Engineer: The surface to be covered is mostly β-strand, on holo-[acyl-carrier-protein] synthase from a candidate division TM6 bacterium.

The target sequence is: MQIKIGCDLVNIERFKKSLENGGNLFLEKIFSPEELKNRNKIESLAGLFAAKEATFKALDITTDNWLNIRILKQKSGKPYLILDSIDLNFEYSCDISISHDGIYALAFVTFLIRE

The starting binder, a 70-residue minibinder with two helices, is: GDPDDLTLEELVEQLRQKFRKHAKELRRKLEADGDGSEEAAALASIGREARRLFPVLVRLVRREFRRRRR

A model of the two together, with the target as the first chain:
């Protein structure tokens, strides 16, 4: 059994400027249509960005995998993660914590890999 | 048995150390950002999420540990 953890902190104002500069091309490069559904607040998108960054760190994978990591919501609002085209070679569990407070969005991602 | 097998207590301690390491990394990133007016709130949020997530992960580790021993 192996445990992998990633975390990230995103300045929401800096993220907003990046989104404004890159427009829809930036948005569509990072987020799938499913992830954008009912997510129009900047702090929510910054949290999602932080969660994907945390996942890259946890799994030690390259940042060309933005769309291969999908973070969706259950009816309760609880986030969950799906890996597309990324093979961990083992069954795994993933837990995600996303929050924002003030000008920062925070994410923790934990993988429990059953080797 | 297998010398790579960890006890449950060792796995939980590894999890605790990983959280401490990541909290330190987040603190350093926050300090490098240079916005002191929001720093206290961000530090509190880091601590709150770690405290919320840690027991959930300990429970999952315990469940998986028991499953592996079978």

Analyst: All structures and binding effects here are computed, not measured. The starting binder has no reliably predicted position on the target.

Engineer: Does changing binder Leu30 and Ile46 both to Phe favour binding?

Analyst: It is predicted to disfavour it. With an aromatic ring added to each helix, the binder still has no dependable placement, so contacts cannot explain the loss.

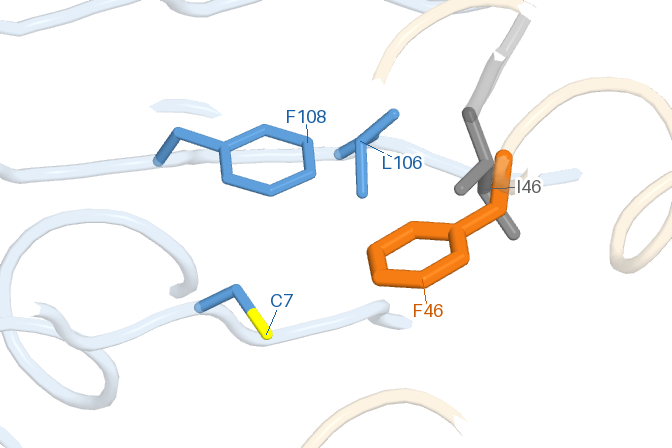
Binder Ile46 to Phe near target Cys7, Leu106 and Phe108, with the old side chain gray, the new one orange and target residues blue. Dashes in these pictures mark polar contacts in a single prediction; only those that persist from model to model count as bonds in the text.

Engineer: Would Leu26 to Val, in the first helix, mature affinity?

Analyst: No, predicted affinity erodes. Valine is shorter and less suited to helices, but neither complex is certain enough to establish a cause.

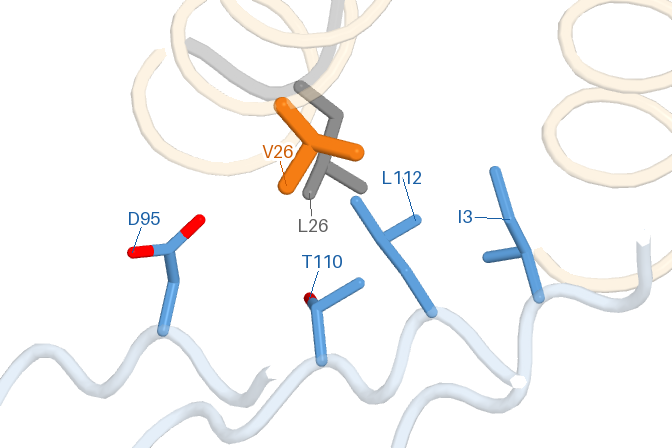
Leu26 to Val, with the old binder overlaid on the new placement, near target Ile3, Asp95, Thr110 and Leu112.

Engineer: Is Leu26 to Asp likely to gain or lose affinity?

Analyst: It is predicted to lose. A charge replaces a hydrophobic side chain, and the binding position remains unresolved.

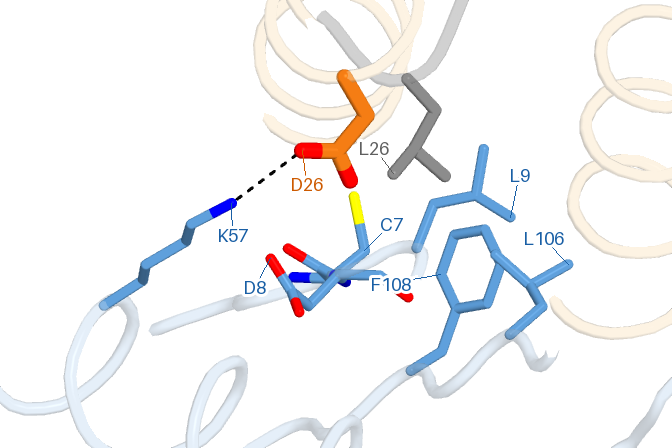
Leu26 to Asp near target Cys7, Asp8, Leu9, Leu106 and Phe108.

Engineer: Is Lys18 to Tyr, also in the first helix, a downgrade?

Analyst: Yes, a predicted downgrade. Trading charge for a ring leaves the complex uncertain, with no contacts to explain why.

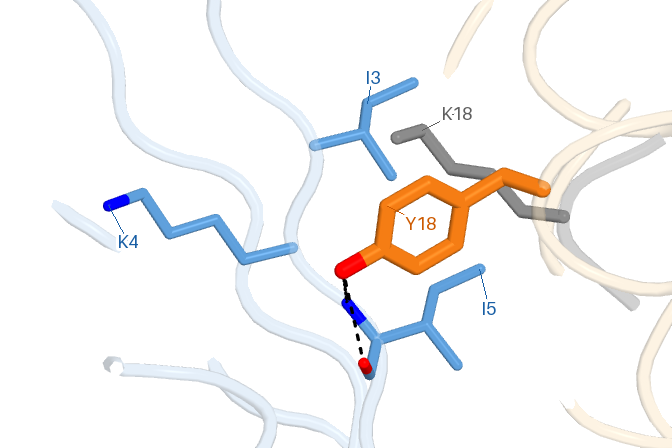
Lys18 to Tyr near target Ile3, Lys4 and Ile5.

Engineer: Does Arg68 to Met, late in the second helix, help or hinder binding?

Analyst: It is predicted to help. The binder now takes a defined position, with Met68 against target Met1 and Arg114. A neutral, flexible chain probably suits those neighbours better than another positive charge. This variant becomes the parent sequence.

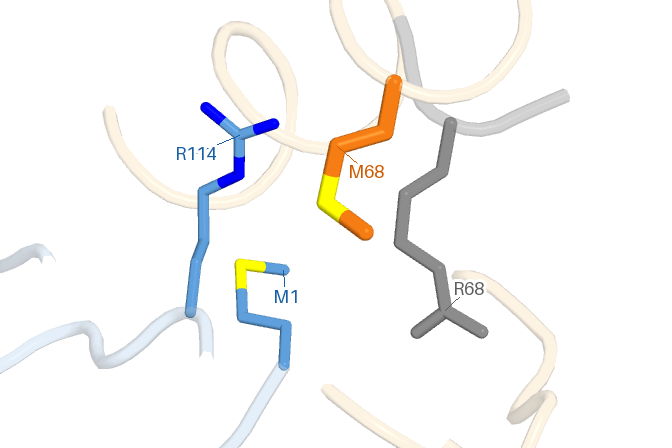
Arg68 to Met beside target Met1 and Arg114.

Engineer: Would Asp33 to Ala with Glu38 to Pro mature affinity?

Analyst: No, predicted affinity erodes sharply, and the placement becomes unreliable. Asp33 in the parent hydrogen-bonds to target Asn11 and Tyr104 and forms a salt bridge with Arg14, which alanine cannot do. Binder Glu38 rests on target Ile103, and proline could disturb the second helix. Either substitution may be responsible.

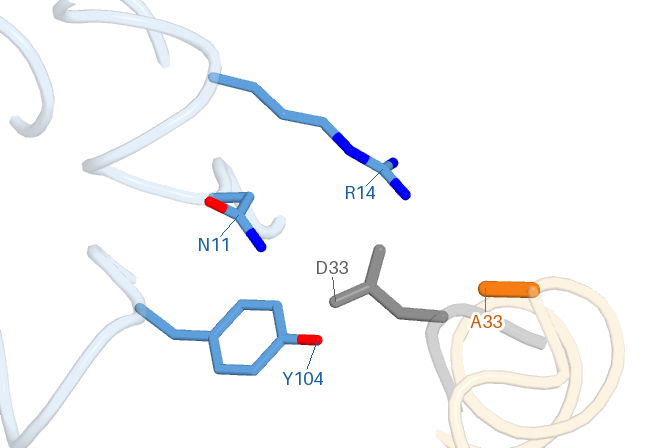
Asp33 to Ala near target Asn11, Arg14 and Tyr104.

Engineer: Should Leu26 to Lys gain or lose affinity?

Analyst: It is expected to lose heavily. In the parent, Leu26 nestles against target Cys7, Asp8, Leu9, Leu106 and Phe108; with lysine, the complex is no longer well defined. This largely hydrophobic patch probably resists burying a charge of either sign.

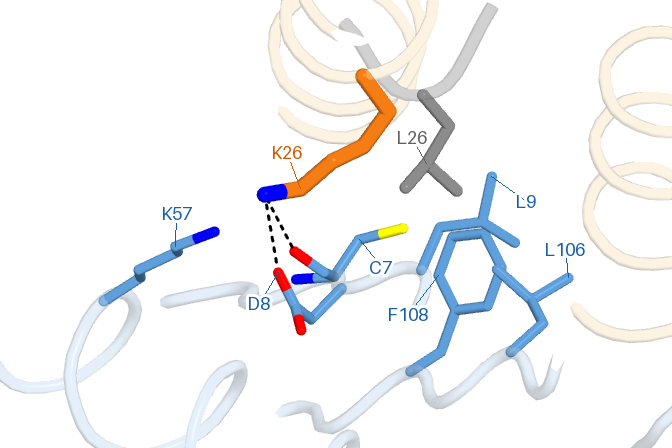
Leu26 to Lys near target Cys7, Asp8, Leu9, Leu106 and Phe108.

Engineer: Is Ile46 to Thr a step down from the parent sequence?

Analyst: Yes, in the predictions. Ile46, in the second helix, touches target Leu106, while the smaller, more polar threonine leaves the binder unsettled. Given the earlier Phe variant, a mid-sized aliphatic chain may fit best, though that variant also changes binder Leu30.

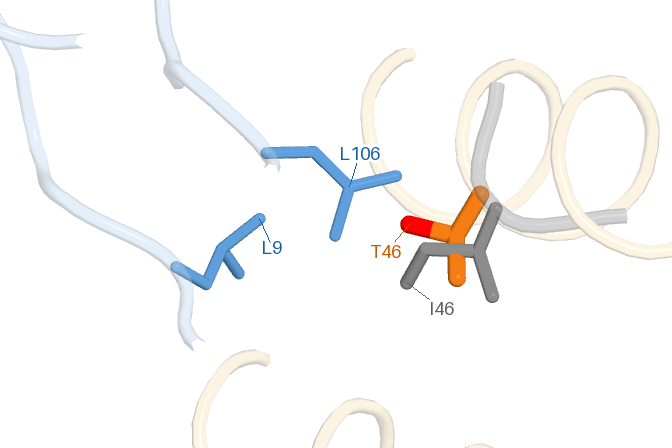
Ile46 to Thr near target Leu9 and Leu106.

Engineer: Does Arg16 to Ala favour binding or disfavour it?

Analyst: Neither, the predictions suggest. Neither side chain at this first-helix position consistently reaches the target. The parent keeps arginine.

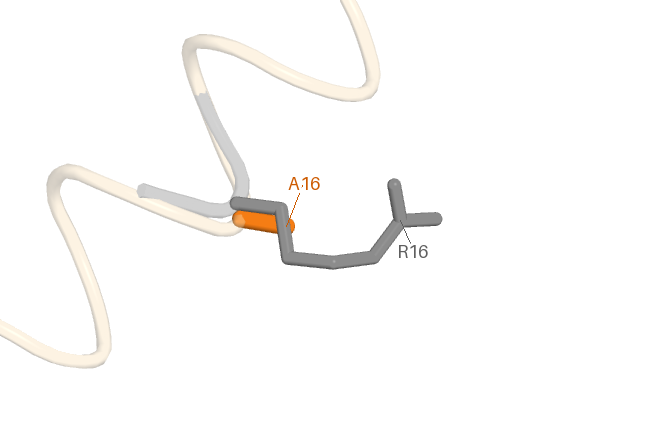
Arg16 to Ala, with no target residue near enough to draw.

Engineer: Would its neighbour, Leu15 to Tyr, mature affinity?

Analyst: No, computed affinity falls. Leu15 lies against target Ile3, and with tyrosine the binder's position becomes doubtful. The ring may be too bulky for that aliphatic contact.

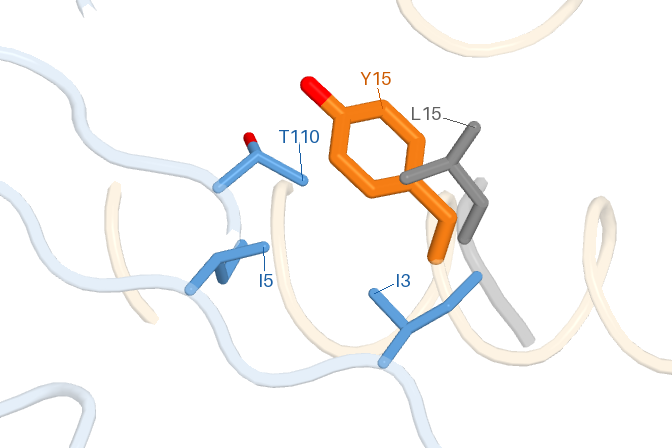
Leu15 to Tyr near target Ile3, Ile5 and Thr110.

Engineer: Is His22 to Gln likely to gain or lose affinity?

Analyst: It is predicted to gain substantially. His22, in the first helix, touches target Ile5 and Cys7 and hydrogen-bonds to the Ile5 backbone. Gln22 lies along Ile5, Gly6 and Cys7, bonding to the Cys7 backbone instead. Its flexible amide may match this strand better.

Binder Leu11 also reaches target Met1, although binder Lys29 loses its packing against target Leu9, and binder Asp33 its bond to target Asn11 and packing against Tyr104. Gln22 joins the parent sequence.

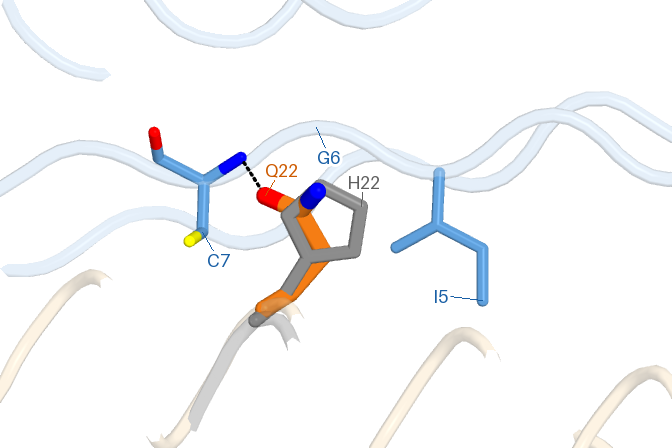
His22 to Gln beside target Ile5, Gly6 and Cys7.

Engineer: Is Lys29 to His a downgrade?

Analyst: Yes, a large predicted one. Lys29, in the first helix, forms a salt bridge with target Asp8 and a hydrogen bond to the Leu9 backbone, despite nearby target Lys57. Histidine makes no lasting contact, and binder Leu26 loses target Leu106 and Phe108. Lysine's reach and charge both seem to matter.

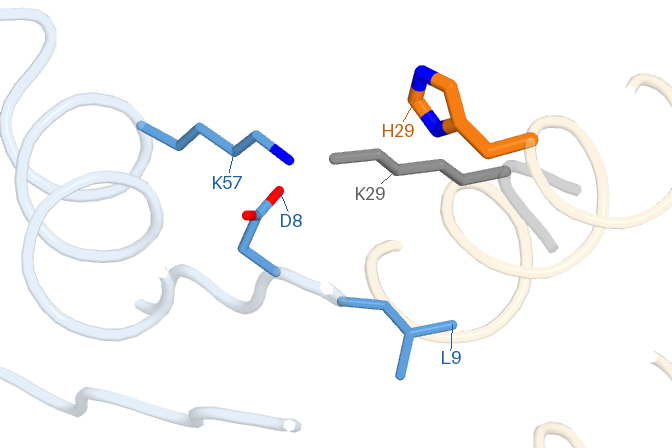
Lys29 to His near target Asp8, Leu9 and Lys57.

Engineer: Does Arg70 to Gln, at the binder's tail, favour binding?

Analyst: It makes little predicted difference. Neither residue holds a target contact. Binder Arg67 no longer sits near the like charge of target Arg114, without evident benefit, so the parent stays unchanged.

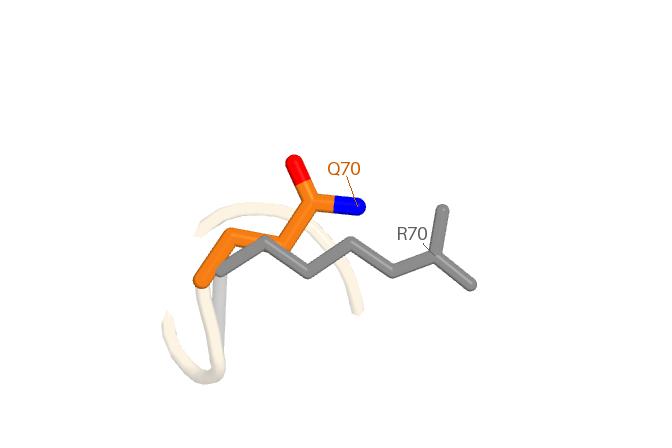
Arg70 to Gln, with no target residue within drawing range.

Engineer: Would Leu26 to Met count as affinity maturation?

Analyst: No, modelled affinity declines. Methionine keeps target Cys7, Asp8, Leu9 and Phe108 but misses Leu106, even as binder Val61 gains target Met1. Together with the Val result, this suggests leucine's length and branching matter as well as its hydrophobicity.

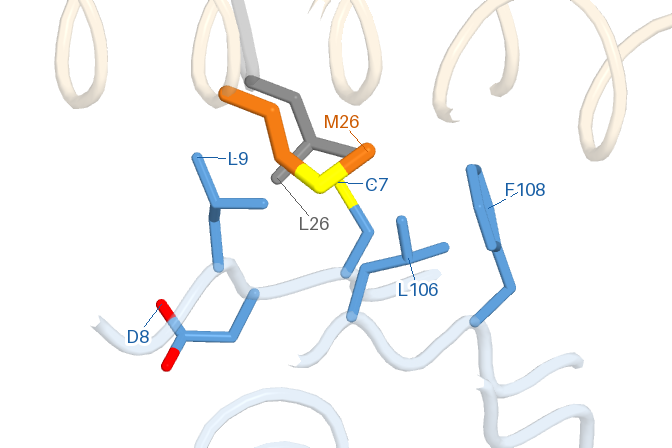
Leu26 to Met beside target Cys7, Asp8, Leu9, Leu106 and Phe108.

Engineer: Should Ala42 to Gly with Arg67 to Asp, both in the second helix, gain or lose affinity?

Analyst: They are predicted to gain. Ala42 rests on target Tyr104, which glycine only grazes. Arg67 forms a salt bridge with target Glu91 but presses against positive Arg114; aspartate has no persistent partner. Meanwhile, binder Ser45 gains a hydrogen bond to target Asp101, and binder Ile46 reaches target Leu9.

Relieved repulsion or a closer-seated helix could explain this, but the substitutions cannot be credited separately. Both enter the parent sequence.

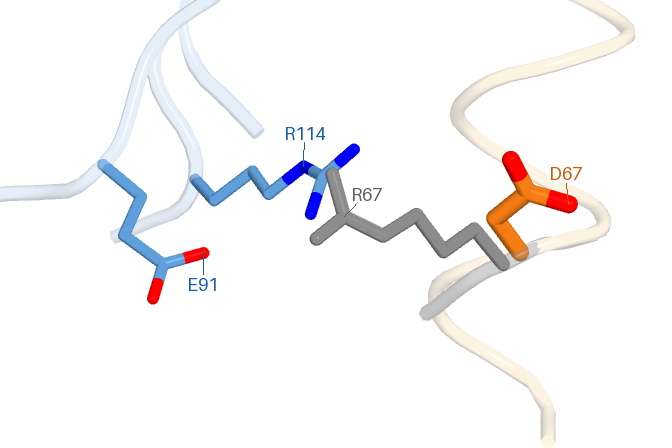
Arg67 to Asp near target Glu91 and Arg114.

Engineer: Is Leu26 to Glu with Leu30 to Ala a downgrade?

Analyst: Yes, a severe one in the predictions, leaving no trustworthy placement. Glutamate puts a charge in Leu26's hydrophobic patch, while alanine shortens a side chain that covers target Leu9 and Tyr104. Each could contribute.

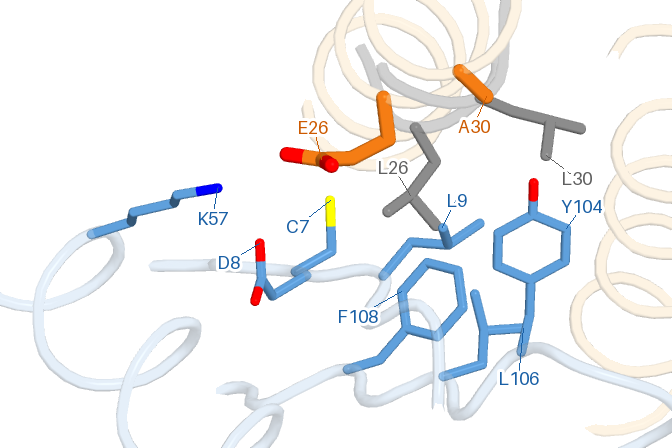
Leu26 to Glu and Leu30 to Ala, overlaid on the earlier design's placement, near target Cys7, Asp8, Leu9, Tyr104, Leu106 and Phe108.

Engineer: Does Glu49 to Met favour binding or disfavour it?

Analyst: It is predicted to disfavour it strongly. Glu49, in the second helix, lies against target Ser99 and Leu106; methionine keeps Leu106 but trades Ser99 for Asp101. Binder Phe19 loses target Ile5, and binder Arg52 its hydrogen bond to target Ser97. Glutamate may suit this partly polar site and help position Arg52, though the contacts do not establish that.

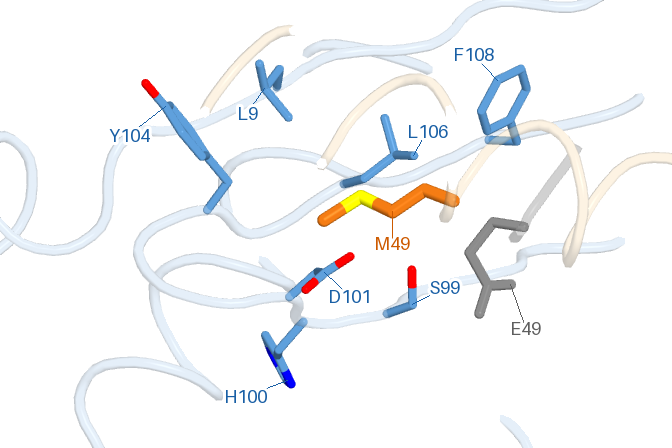
Glu49 to Met near target Ser99, Asp101 and Leu106.

Engineer: Which design is best overall?

Analyst: The one carrying His22 to Gln, Ala42 to Gly, Arg67 to Asp and Arg68 to Met. It is predicted to bind far better than the start, with a confidently modelled interface.

Its sequence is: GDPDDLTLEELVEQLRQKFRKQAKELRRKLEADGDGSEEAAGLASIGREARRLFPVLVRLVRREFRDMRR

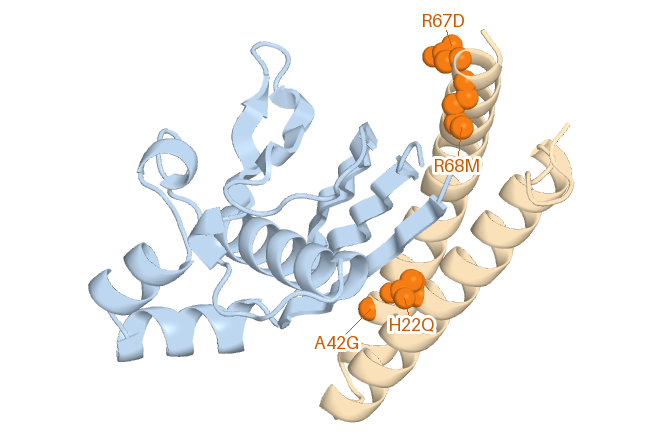
The final complex, with the target pale blue, the binder pale orange and side chains differing from the start as orange spheres.

Engineer: What does this target want from a binder?

Analyst: The predictions favour aliphatic side chains over its hydrophobic strands: binder Leu15 on target Ile3, binder Leu26 among target Cys7, Leu9, Leu106 and Phe108, and binder Ile46 on target Leu9 and Leu106. Binder Phe19, Leu30, Leu53, Leu57 and Val61 extend that packing, though none is varied alone.

They also favour well-placed polar groups: binder Gln22 for the target Cys7 backbone, binder Lys29 for target Asp8, and binder Glu49 by target Ser99. With less direct evidence, binder Asp33 pairs with target Arg14, binder Arg48 with target Asp101, and binder Glu64 with target Arg114. Binder Met68 supplies a neutral contact for target Met1 and Arg114.

Binder positions 16 and 70 appear tolerant. The predictions argue against charge or altered shape at 26, a bulky ring at 15, a small polar residue at 46, histidine at 29, methionine at 49, and arginine at 68 beside the target's Arg114.